Client: The target is an HTH arsR-type domain-containing protein from Terrabacteria group bacterium ANGP1.

Target sequence: MTYIRGHYSMPRRALSKEIGLETLKSLFGSETRARLVTVFVTRPTEAFYARQLAREIGMSLTPIQRELERLHRLGIVRAEKAGREKYYRVDGQHPLLADLKGLVSKTTTLGDTLRASLGQLEGVDAAFIYGSVTQGDERPPSTIDLVILGKPDHDQLARALREAEDRQAREIHLITMTAEEWRARSEARERFTQELATSPKIFLIGDEQALRRD

Starting binder: EEELTFSEYLRLHREIFRALRERVRKHGIDREEVWRFILETGTFPPNPREMQRRQERILRAIERAIRRRR

Predicted complex (target, then binder):
Amino acid sequence: MTYIRGHYSMPRRALSKEIGLETLKSLFGSETRARLVTVFVTRPTEAFYARQLAREIGMSLTPIQRELERLHRLGIVRAEKAGREKYYRVDGQHPLLADLKGLVSKTTTLGDTLRASLGQLEGVDAAFIYGSVTQGDERPPSTIDLVILGKPDHDQLARALREAEDRQAREIHLITMTAEEWRARSEARERFTQELATSPKIFLIGDEQALRRD
Amino acid sequence: EEELTFSEYLRLHREIFRALRERVRKHGIDREEVWRFILETGTFPPNPREMQRRQERILRAIERAIRRRR
Repeated sequence: MTYIRGHYSMPRRALSKEIGLETLKSLFGSETRARLVTVFVTRPTEAFYARQLAREIGMSLTPIQRELERLHRLGIVRAEKAGREKYYRVDGQHPLLADLKGLVSKTTTLGDTLRASLGQLEGVDAAFIYGSVTQGDERPPSTIDLVILGKPDHDQLARALREAEDRQAREIHLITMTAEEWRARSEARERFTQELATSPKIFLIGDEQALRRD
Repeated sequence: EEELTFSEYLRLHREIFRALRERVRKHGIDREEVWRFILETGTFPPNPREMQRRQERILRAIERAIRRRR
């Protein structure tokens, strides 16, 4: 099975699905290393300290520090002191940086990046993307079709959506309603909700069961 | 009698977002504030006339916000 060959000929959605974050973790042999490389190459202008990375990745400080030292020894990241703190940043001049960006982009799905952008929201019963981005079909490539069901705080949601658009360099088209509204319109067999309910989806929060009460 | 297909709903709703983004560019309104206006108008409307009315409400709310900043 020629894994690389198959990926070049597959639709974008199928390629993303076959080479997710688990592939990158297996390739590097370390989940910590895979997650650190992902952070550094997707946020190349930011500097991070070890406790921040541990918190963002959801791992204890010791493995983060060990992998940071390894990446520093390899020259992939630079360590800098700013006052009393030691910060890490990707080396923009490293000859492998472009290749690492390529690996990360091919192993990080749109769903993974949107989950990172929207994952801190409260009051969301379900969130999913739909349409051509979920099926590999061509749609205007600058627009992500997003549905949010729930009652999140509007200021928090507005801020998260603004940040998600910035990180994706793509516009988000939002459809939102409460879970109660979704159920009522589904029970009324409204055409839009019926078609959306049967469309392929990539869930960011919740799952298909969250769309059904009964 | 006229029912919107999934594609028709997307097209109309995207036209609303496009109009709001143009207002943001033209009048310097913070994109986060535009999101707040969109969220305050509530759920996705069931037909094209309500979609158009929702668009008008959002645009009027933006125009009021523009006047308050001046």

Consultant: All structures and binding changes here are computed predictions, unconfirmed by measurement.

Client: The first trial puts glutamine in place of the binder's Leu10. Worth it?

Consultant: Not for binding; no change is expected. Leucine in this first helix rests against the target's Tyr130 and Asp145, while glutamine only grazes them, so that packing seems dispensable. The starting binder remains the parent sequence, our best so far.

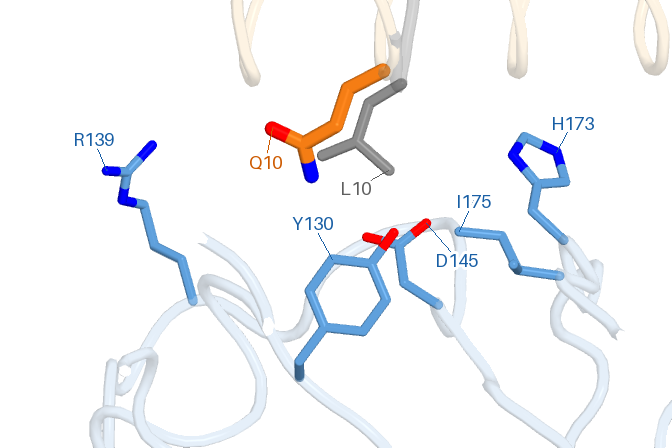
Glutamine replacing Leu10 near the target's Tyr130 and Asp145, with old side chains gray, new ones orange and target residues blue. These views use one predicted model apiece and draw its polar contacts as dashes; only those that persist from model to model count as bonds in the text.

Client: With isoleucine in place of Leu4, is the binder expected to bind less well?

Consultant: No, comparable binding is expected. This loop position merely brushes the target, at Arg191 before and Phe192 after. The parent sequence stays.

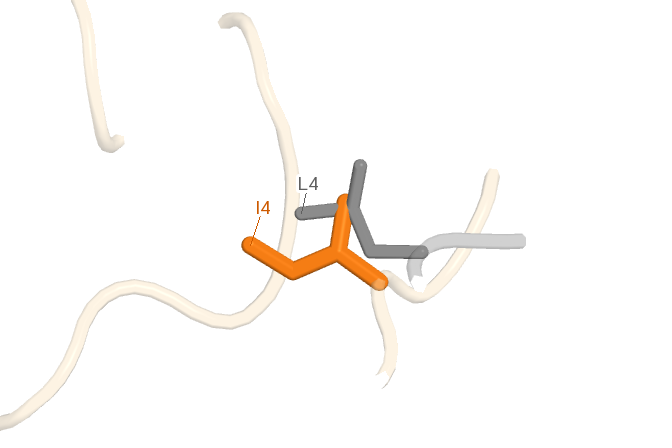
Isoleucine replacing Leu4, with no target residue close enough to draw.

Client: With phenylalanine in place of Trp35, would predicted binding suffer?

Consultant: No, it is predicted to improve. From the second helix, either ring contacts the target's Ala158, Leu161, Arg162, Glu165, Ile172 and Leu174. Tryptophan's hydrogen bond to Glu165 goes, but the smaller ring may fit this largely hydrophobic patch better, and the binder's Leu39 now reaches the target's Leu174. Phe35 joins the parent sequence.

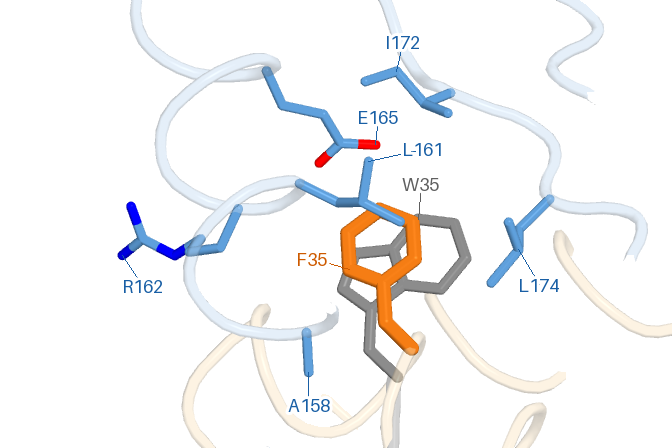
Phenylalanine replacing Trp35 beside the target's Leu161, Glu165, Ile172 and Leu174.

Client: Is serine in place of Arg21 favourable?

Consultant: No, it is predicted to be unfavourable. Arginine reaches from the first helix to form salt bridges with the target's Glu165 and Glu171. Short, uncharged serine makes neither, which probably explains the loss. Arg21 stays.

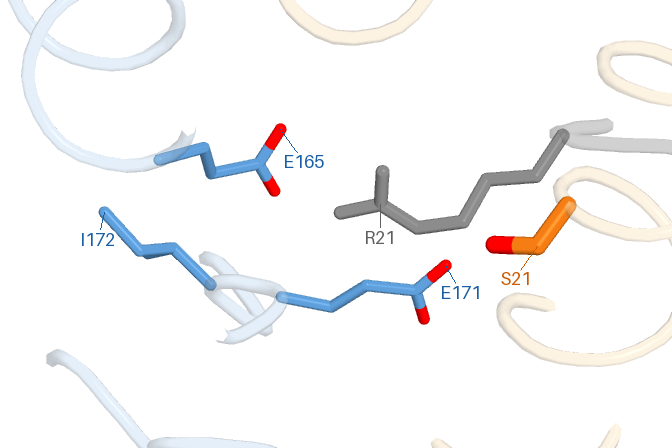
Serine replacing Arg21 near the target's Glu165 and Glu171.

Client: Is the binder predicted to hold on more tightly with alanine in place of Glu3, tyrosine in place of Phe6 and alanine in place of Leu10?

Consultant: Seemingly not; its predicted grip loosens. Ala3 loses glutamate's contacts with the target's Arg191. Tyr6 gains a hydrogen bond to the target's Asp145 but leaves hydrophobic Phe192 and Leu196, and Ala10 makes no lasting contact. No single mutation can be blamed, and none is kept.

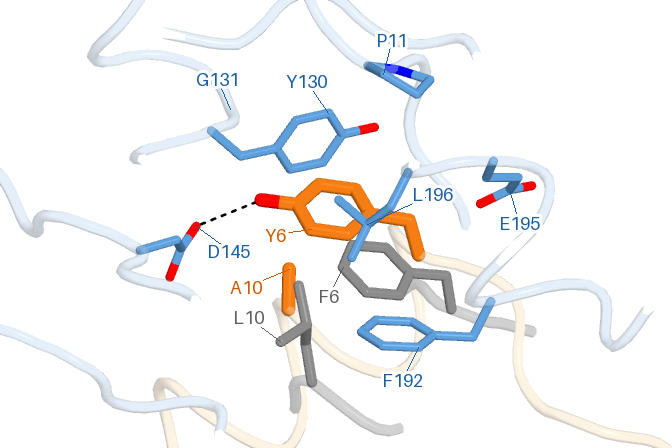
Tyrosine replacing Phe6 and alanine replacing Leu10 near the target's Tyr130, Asp145 and Phe192.

Client: Is proline in place of Thr43 worth it?

Consultant: Not for binding; no change is expected. In this loop, proline still lies against the target's Met177 and Glu181, and threonine's hydrogen bond to Glu181 appears expendable. Thr43 stays.

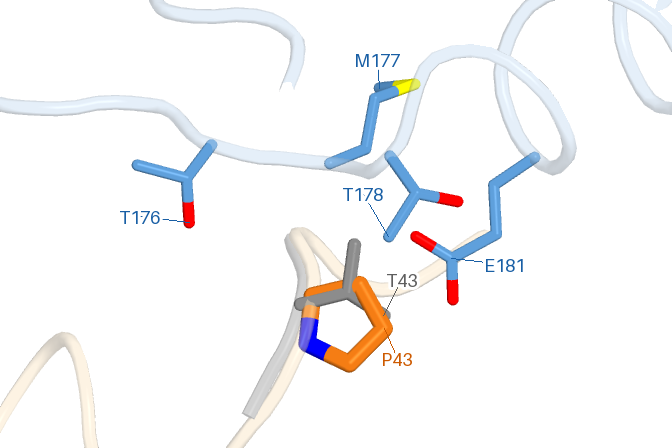
Proline replacing Thr43 beside the target's Met177 and Glu181.

Client: Would proline in place of Phe44 be expected to bind less well than the parent sequence?

Consultant: No, better binding is expected. Phenylalanine's packing against the target's Ile175 and Phe192 disappears, but the backbone hydrogen bond to Arg185 survives. The binder's His13 now contacts the target's Ile175 and hydrogen-bonds to the Leu174 backbone. Proline may stiffen the loop in a shape that lets the binder settle differently. Pro44 enters the parent sequence.

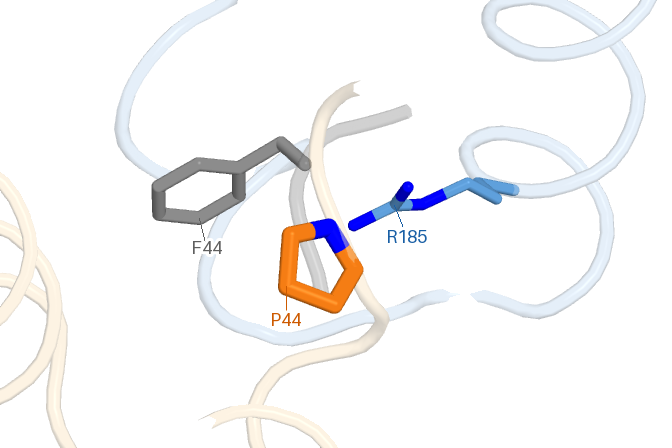
Proline replacing Phe44 near the target's Arg185, with the old binder laid onto the new pose.

Client: Would predicted binding suffer with valine in place of Tyr9?

Consultant: No, it is predicted to hold steady. Both touch the target's Phe192, so a small hydrophobic group seems sufficient. Tyr9 stays.

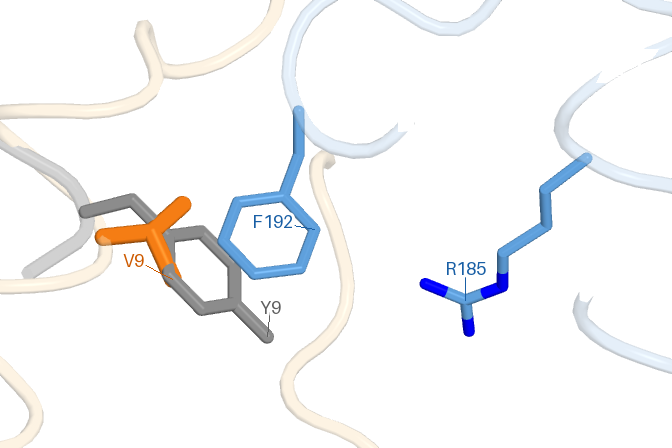
Valine replacing Tyr9 near the target's Phe192.

Client: Is isoleucine in place of Pro46 favourable?

Consultant: The prediction is neutral. Proline sits against the target's Glu190 and Phe192, while isoleucine only skims Arg185 and Glu190, suggesting that this loop contact contributes little. The parent sequence is unchanged.

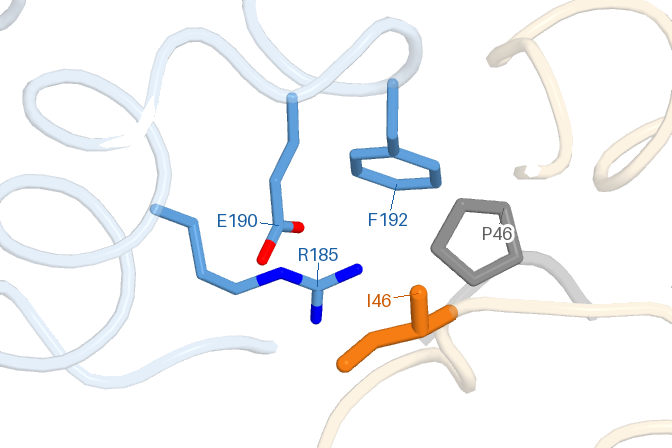
Isoleucine replacing Pro46 near the target's Arg185, Glu190 and Phe192.

Client: Does alanine in place of Gly42 give a tighter predicted hold?

Consultant: Seemingly not; the predicted grip loosens greatly. Either residue scarcely meets the target's Thr176, so direct contact doesn't explain it. Glycine permits backbone angles that strain alanine, so the loop may shift. Consistent with that, the binder's His13 loses the target's Leu174 and Ile175, and the binder's Phe17 also loses Leu174. Gly42 stays.

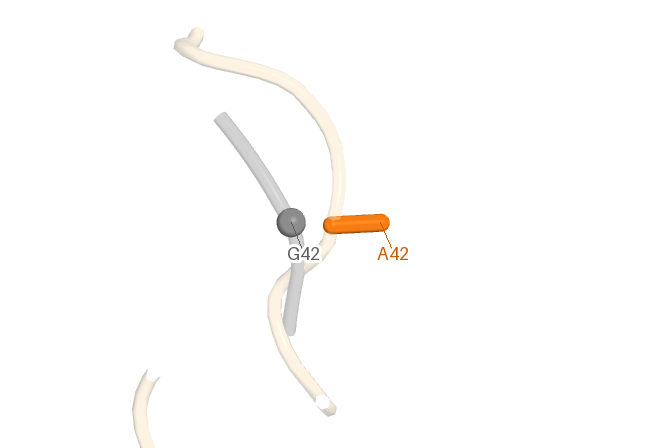
Alanine replacing Gly42, with no target residue close enough to draw.

Client: What about isoleucine in place of Thr43? Worth it?

Consultant: Probably not; binding is predicted to fall. Threonine now hydrogen-bonds to the target's Thr176 backbone and, through its own backbone, to Arg185. Isoleucine keeps contact with Met177 but loses both bonds. Proline was tolerated in an earlier parent sequence, so bulk or the altered loop may matter as much as the missing hydroxyl. Thr43 stays.

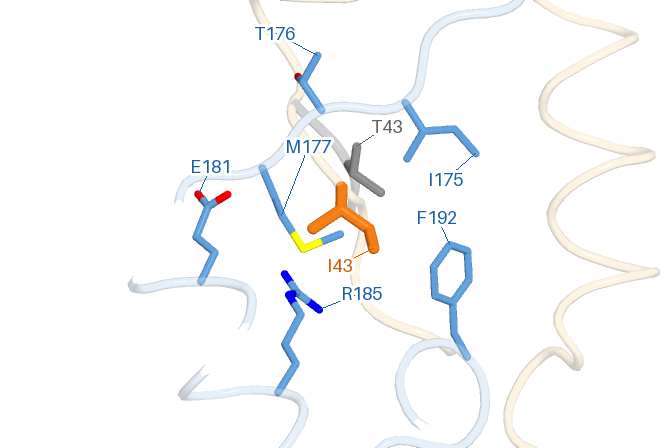
Isoleucine replacing Thr43 near the target's Thr176, Met177 and Arg185.

Client: Is a drop in binding expected with phenylalanine in place of Leu39?

Consultant: No, similar binding is expected. The ring keeps leucine's contacts with the target's His154, Leu157, Leu174 and Thr176 and adds Ala158. This patch apparently accepts extra bulk without rewarding it, and Leu39 stays.

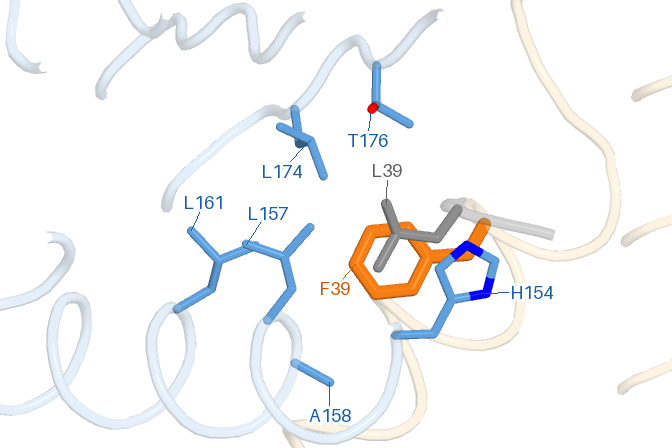
Phenylalanine replacing Leu39 among the target's His154, Leu157 and Leu174.

Client: Would modelled binding suffer with lysine in place of Pro44?

Consultant: Yes, it is predicted to suffer. Lysine only brushes the target's Glu181, the backbone bond to Arg185 goes, and the binder's His13 loses its bond to the target's Leu174. This again suggests that proline shapes the loop, and it stays.

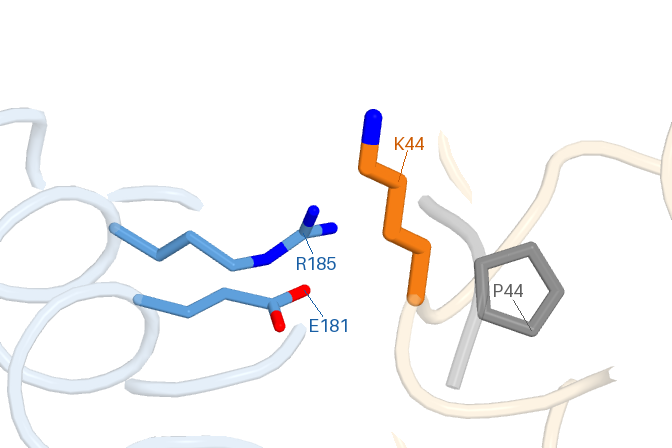
Lysine replacing Pro44 near the target's Glu181 and Arg185.

Client: Is glutamate in place of Asp30 favourable?

Consultant: Neither favourable nor harmful, by prediction. Aspartate's salt bridge from this loop to the target's Arg162 disappears with no stable replacement, so it seems to add little. Asp30 stays.

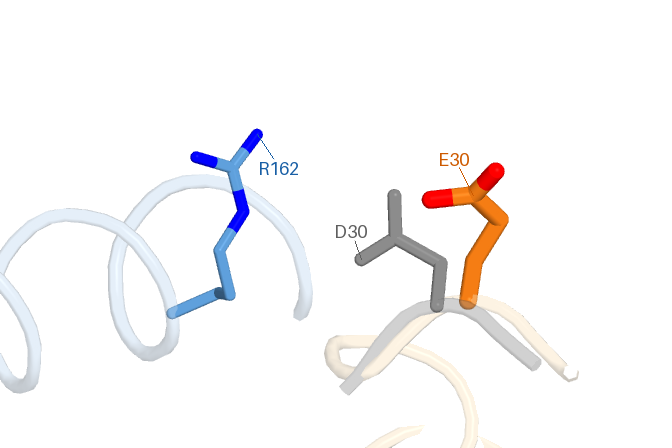
Glutamate replacing Asp30 near the target's Arg162.

Client: Is the predicted hold tighter with proline in place of Leu4, aspartate in place of Phe17 and aspartate in place of Leu39?

Consultant: Seemingly not; predicted binding is far weaker, and the variant cannot be placed reliably on the target. Leu4 was hardly in contact, but Phe17 covered the target's His173 and Leu174, and Leu39 its Leu157 and Leu174. Burying charges there is plausibly costly, though the mutations can't be separated. None is kept.

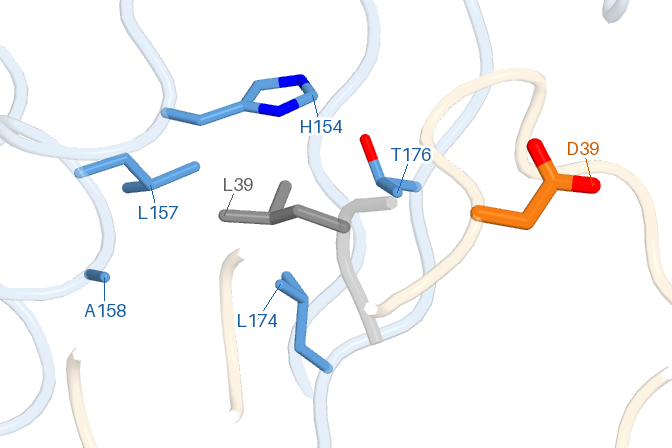
Aspartate replacing Leu39 near the target's Leu157 and Leu174, with the variant laid onto the earlier pose.

Client: Consider serine in place of Thr5, glutamine in place of Leu10 and serine in place of Pro46. Worth it?

Consultant: Probably, yes; a gain is predicted. Ser5, like threonine, just grazes the target's Arg191. Gln10 trades packing on the target's Tyr130 for glancing contacts, and Ser46 gives up Phe192 but hydrogen-bonds to Glu190. That bond may help, and Gln10 alone was neutral earlier, but this trial cannot assign credit. All three join the parent sequence.

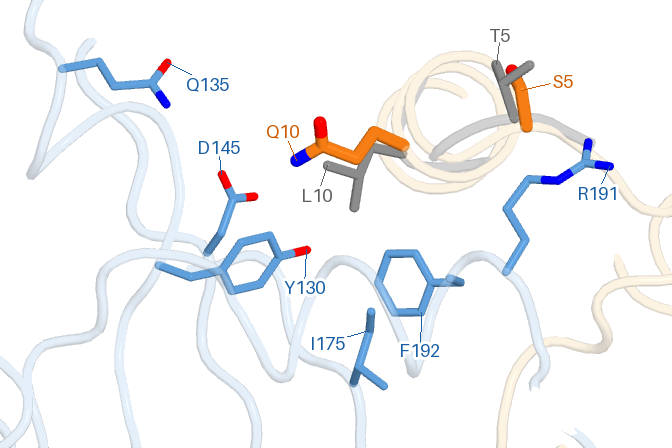
Glutamine replacing Leu10 and serine replacing Thr5 near the target's Tyr130, Asp145 and Arg191.

Client: With isoleucine in place of Leu39, is the variant expected to bind less well?

Consultant: No, comparable binding is predicted. Isoleucine keeps the target's His154, Leu157 and Leu174 and exchanges Thr176 for Ala158. Hydrophobic character seems to matter more than exact shape. Leu39 stays.

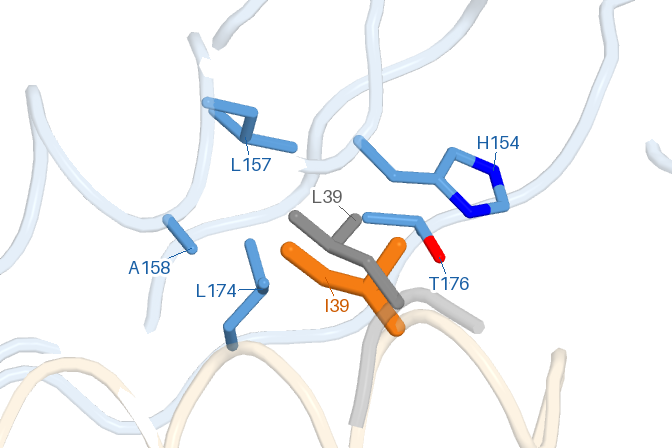
Isoleucine replacing Leu39 near the target's Leu157, Ala158 and Leu174.

Client: Would predicted binding suffer with leucine in place of Arg36?

Consultant: No, it is expected to hold steady. Arginine pairs with the target's Asp155 but sits near its positively charged Arg159. Leucine removes both attraction and repulsion and rests on His154 and Ala158, perhaps an even trade. Arg36 stays.

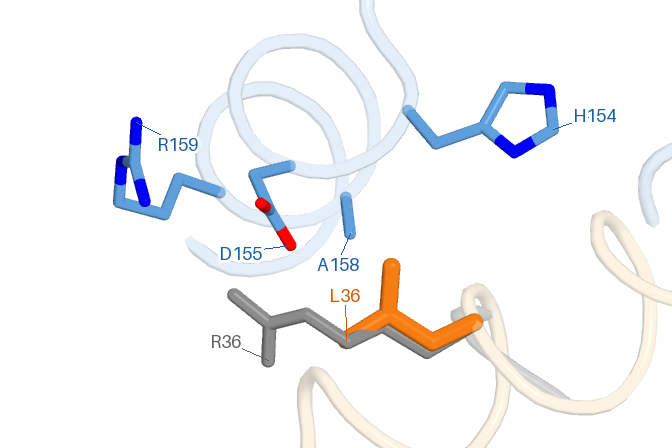
Leucine replacing Arg36 near the target's His154, Asp155, Ala158 and Arg159.

Client: Which design is best overall?

Consultant: The one carrying Ser5, Gln10, Phe35, Pro44 and Ser46. It is predicted to bind far better than the start, with a confidently modelled interface.

Final sequence: EEELSFSEYQRLHREIFRALRERVRKHGIDREEVFRFILETGTPPSNPREMQRRQERILRAIERAIRRRR

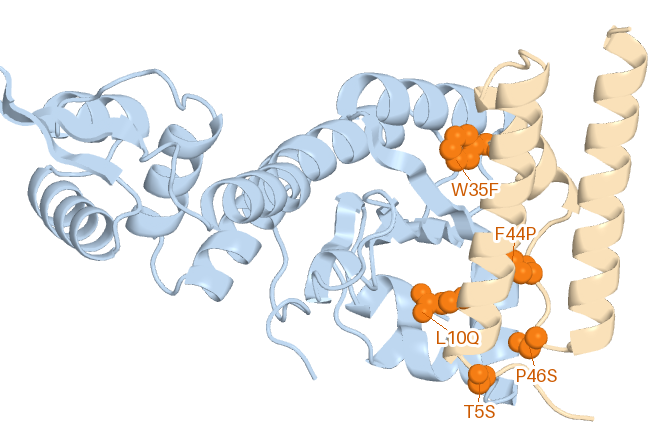
The final complex, with the target pale blue, the binder pale orange and side chains that differ from the start as orange spheres.

Client: What does this target want from a binder?

Consultant: The predictions favour hydrophobic cover around the target's Leu157, Leu161, Ile172 and Leu174: phenylalanine over tryptophan at binder position 35, and leucine, isoleucine or phenylalanine at 39. They favour the binder's Arg21 facing the target's Glu165 and Glu171, and a loop of Gly42, Thr43 and Pro44 presenting hydrogen bonds to the target's Thr176 and Arg185.

The binder's Phe6, against the target's Tyr130, Phe192 and Leu196, and its His13 and Phe17, along the target's His173 to Ile175, complete the modelled core, though none was changed alone. Binder positions 4, 9, 10, 30, 36 and 46 look tolerant.

The predictions argue against serine at 21, alanine at 42, isoleucine at 43, lysine at 44 and, less certainly, negative charges at 17 and 39.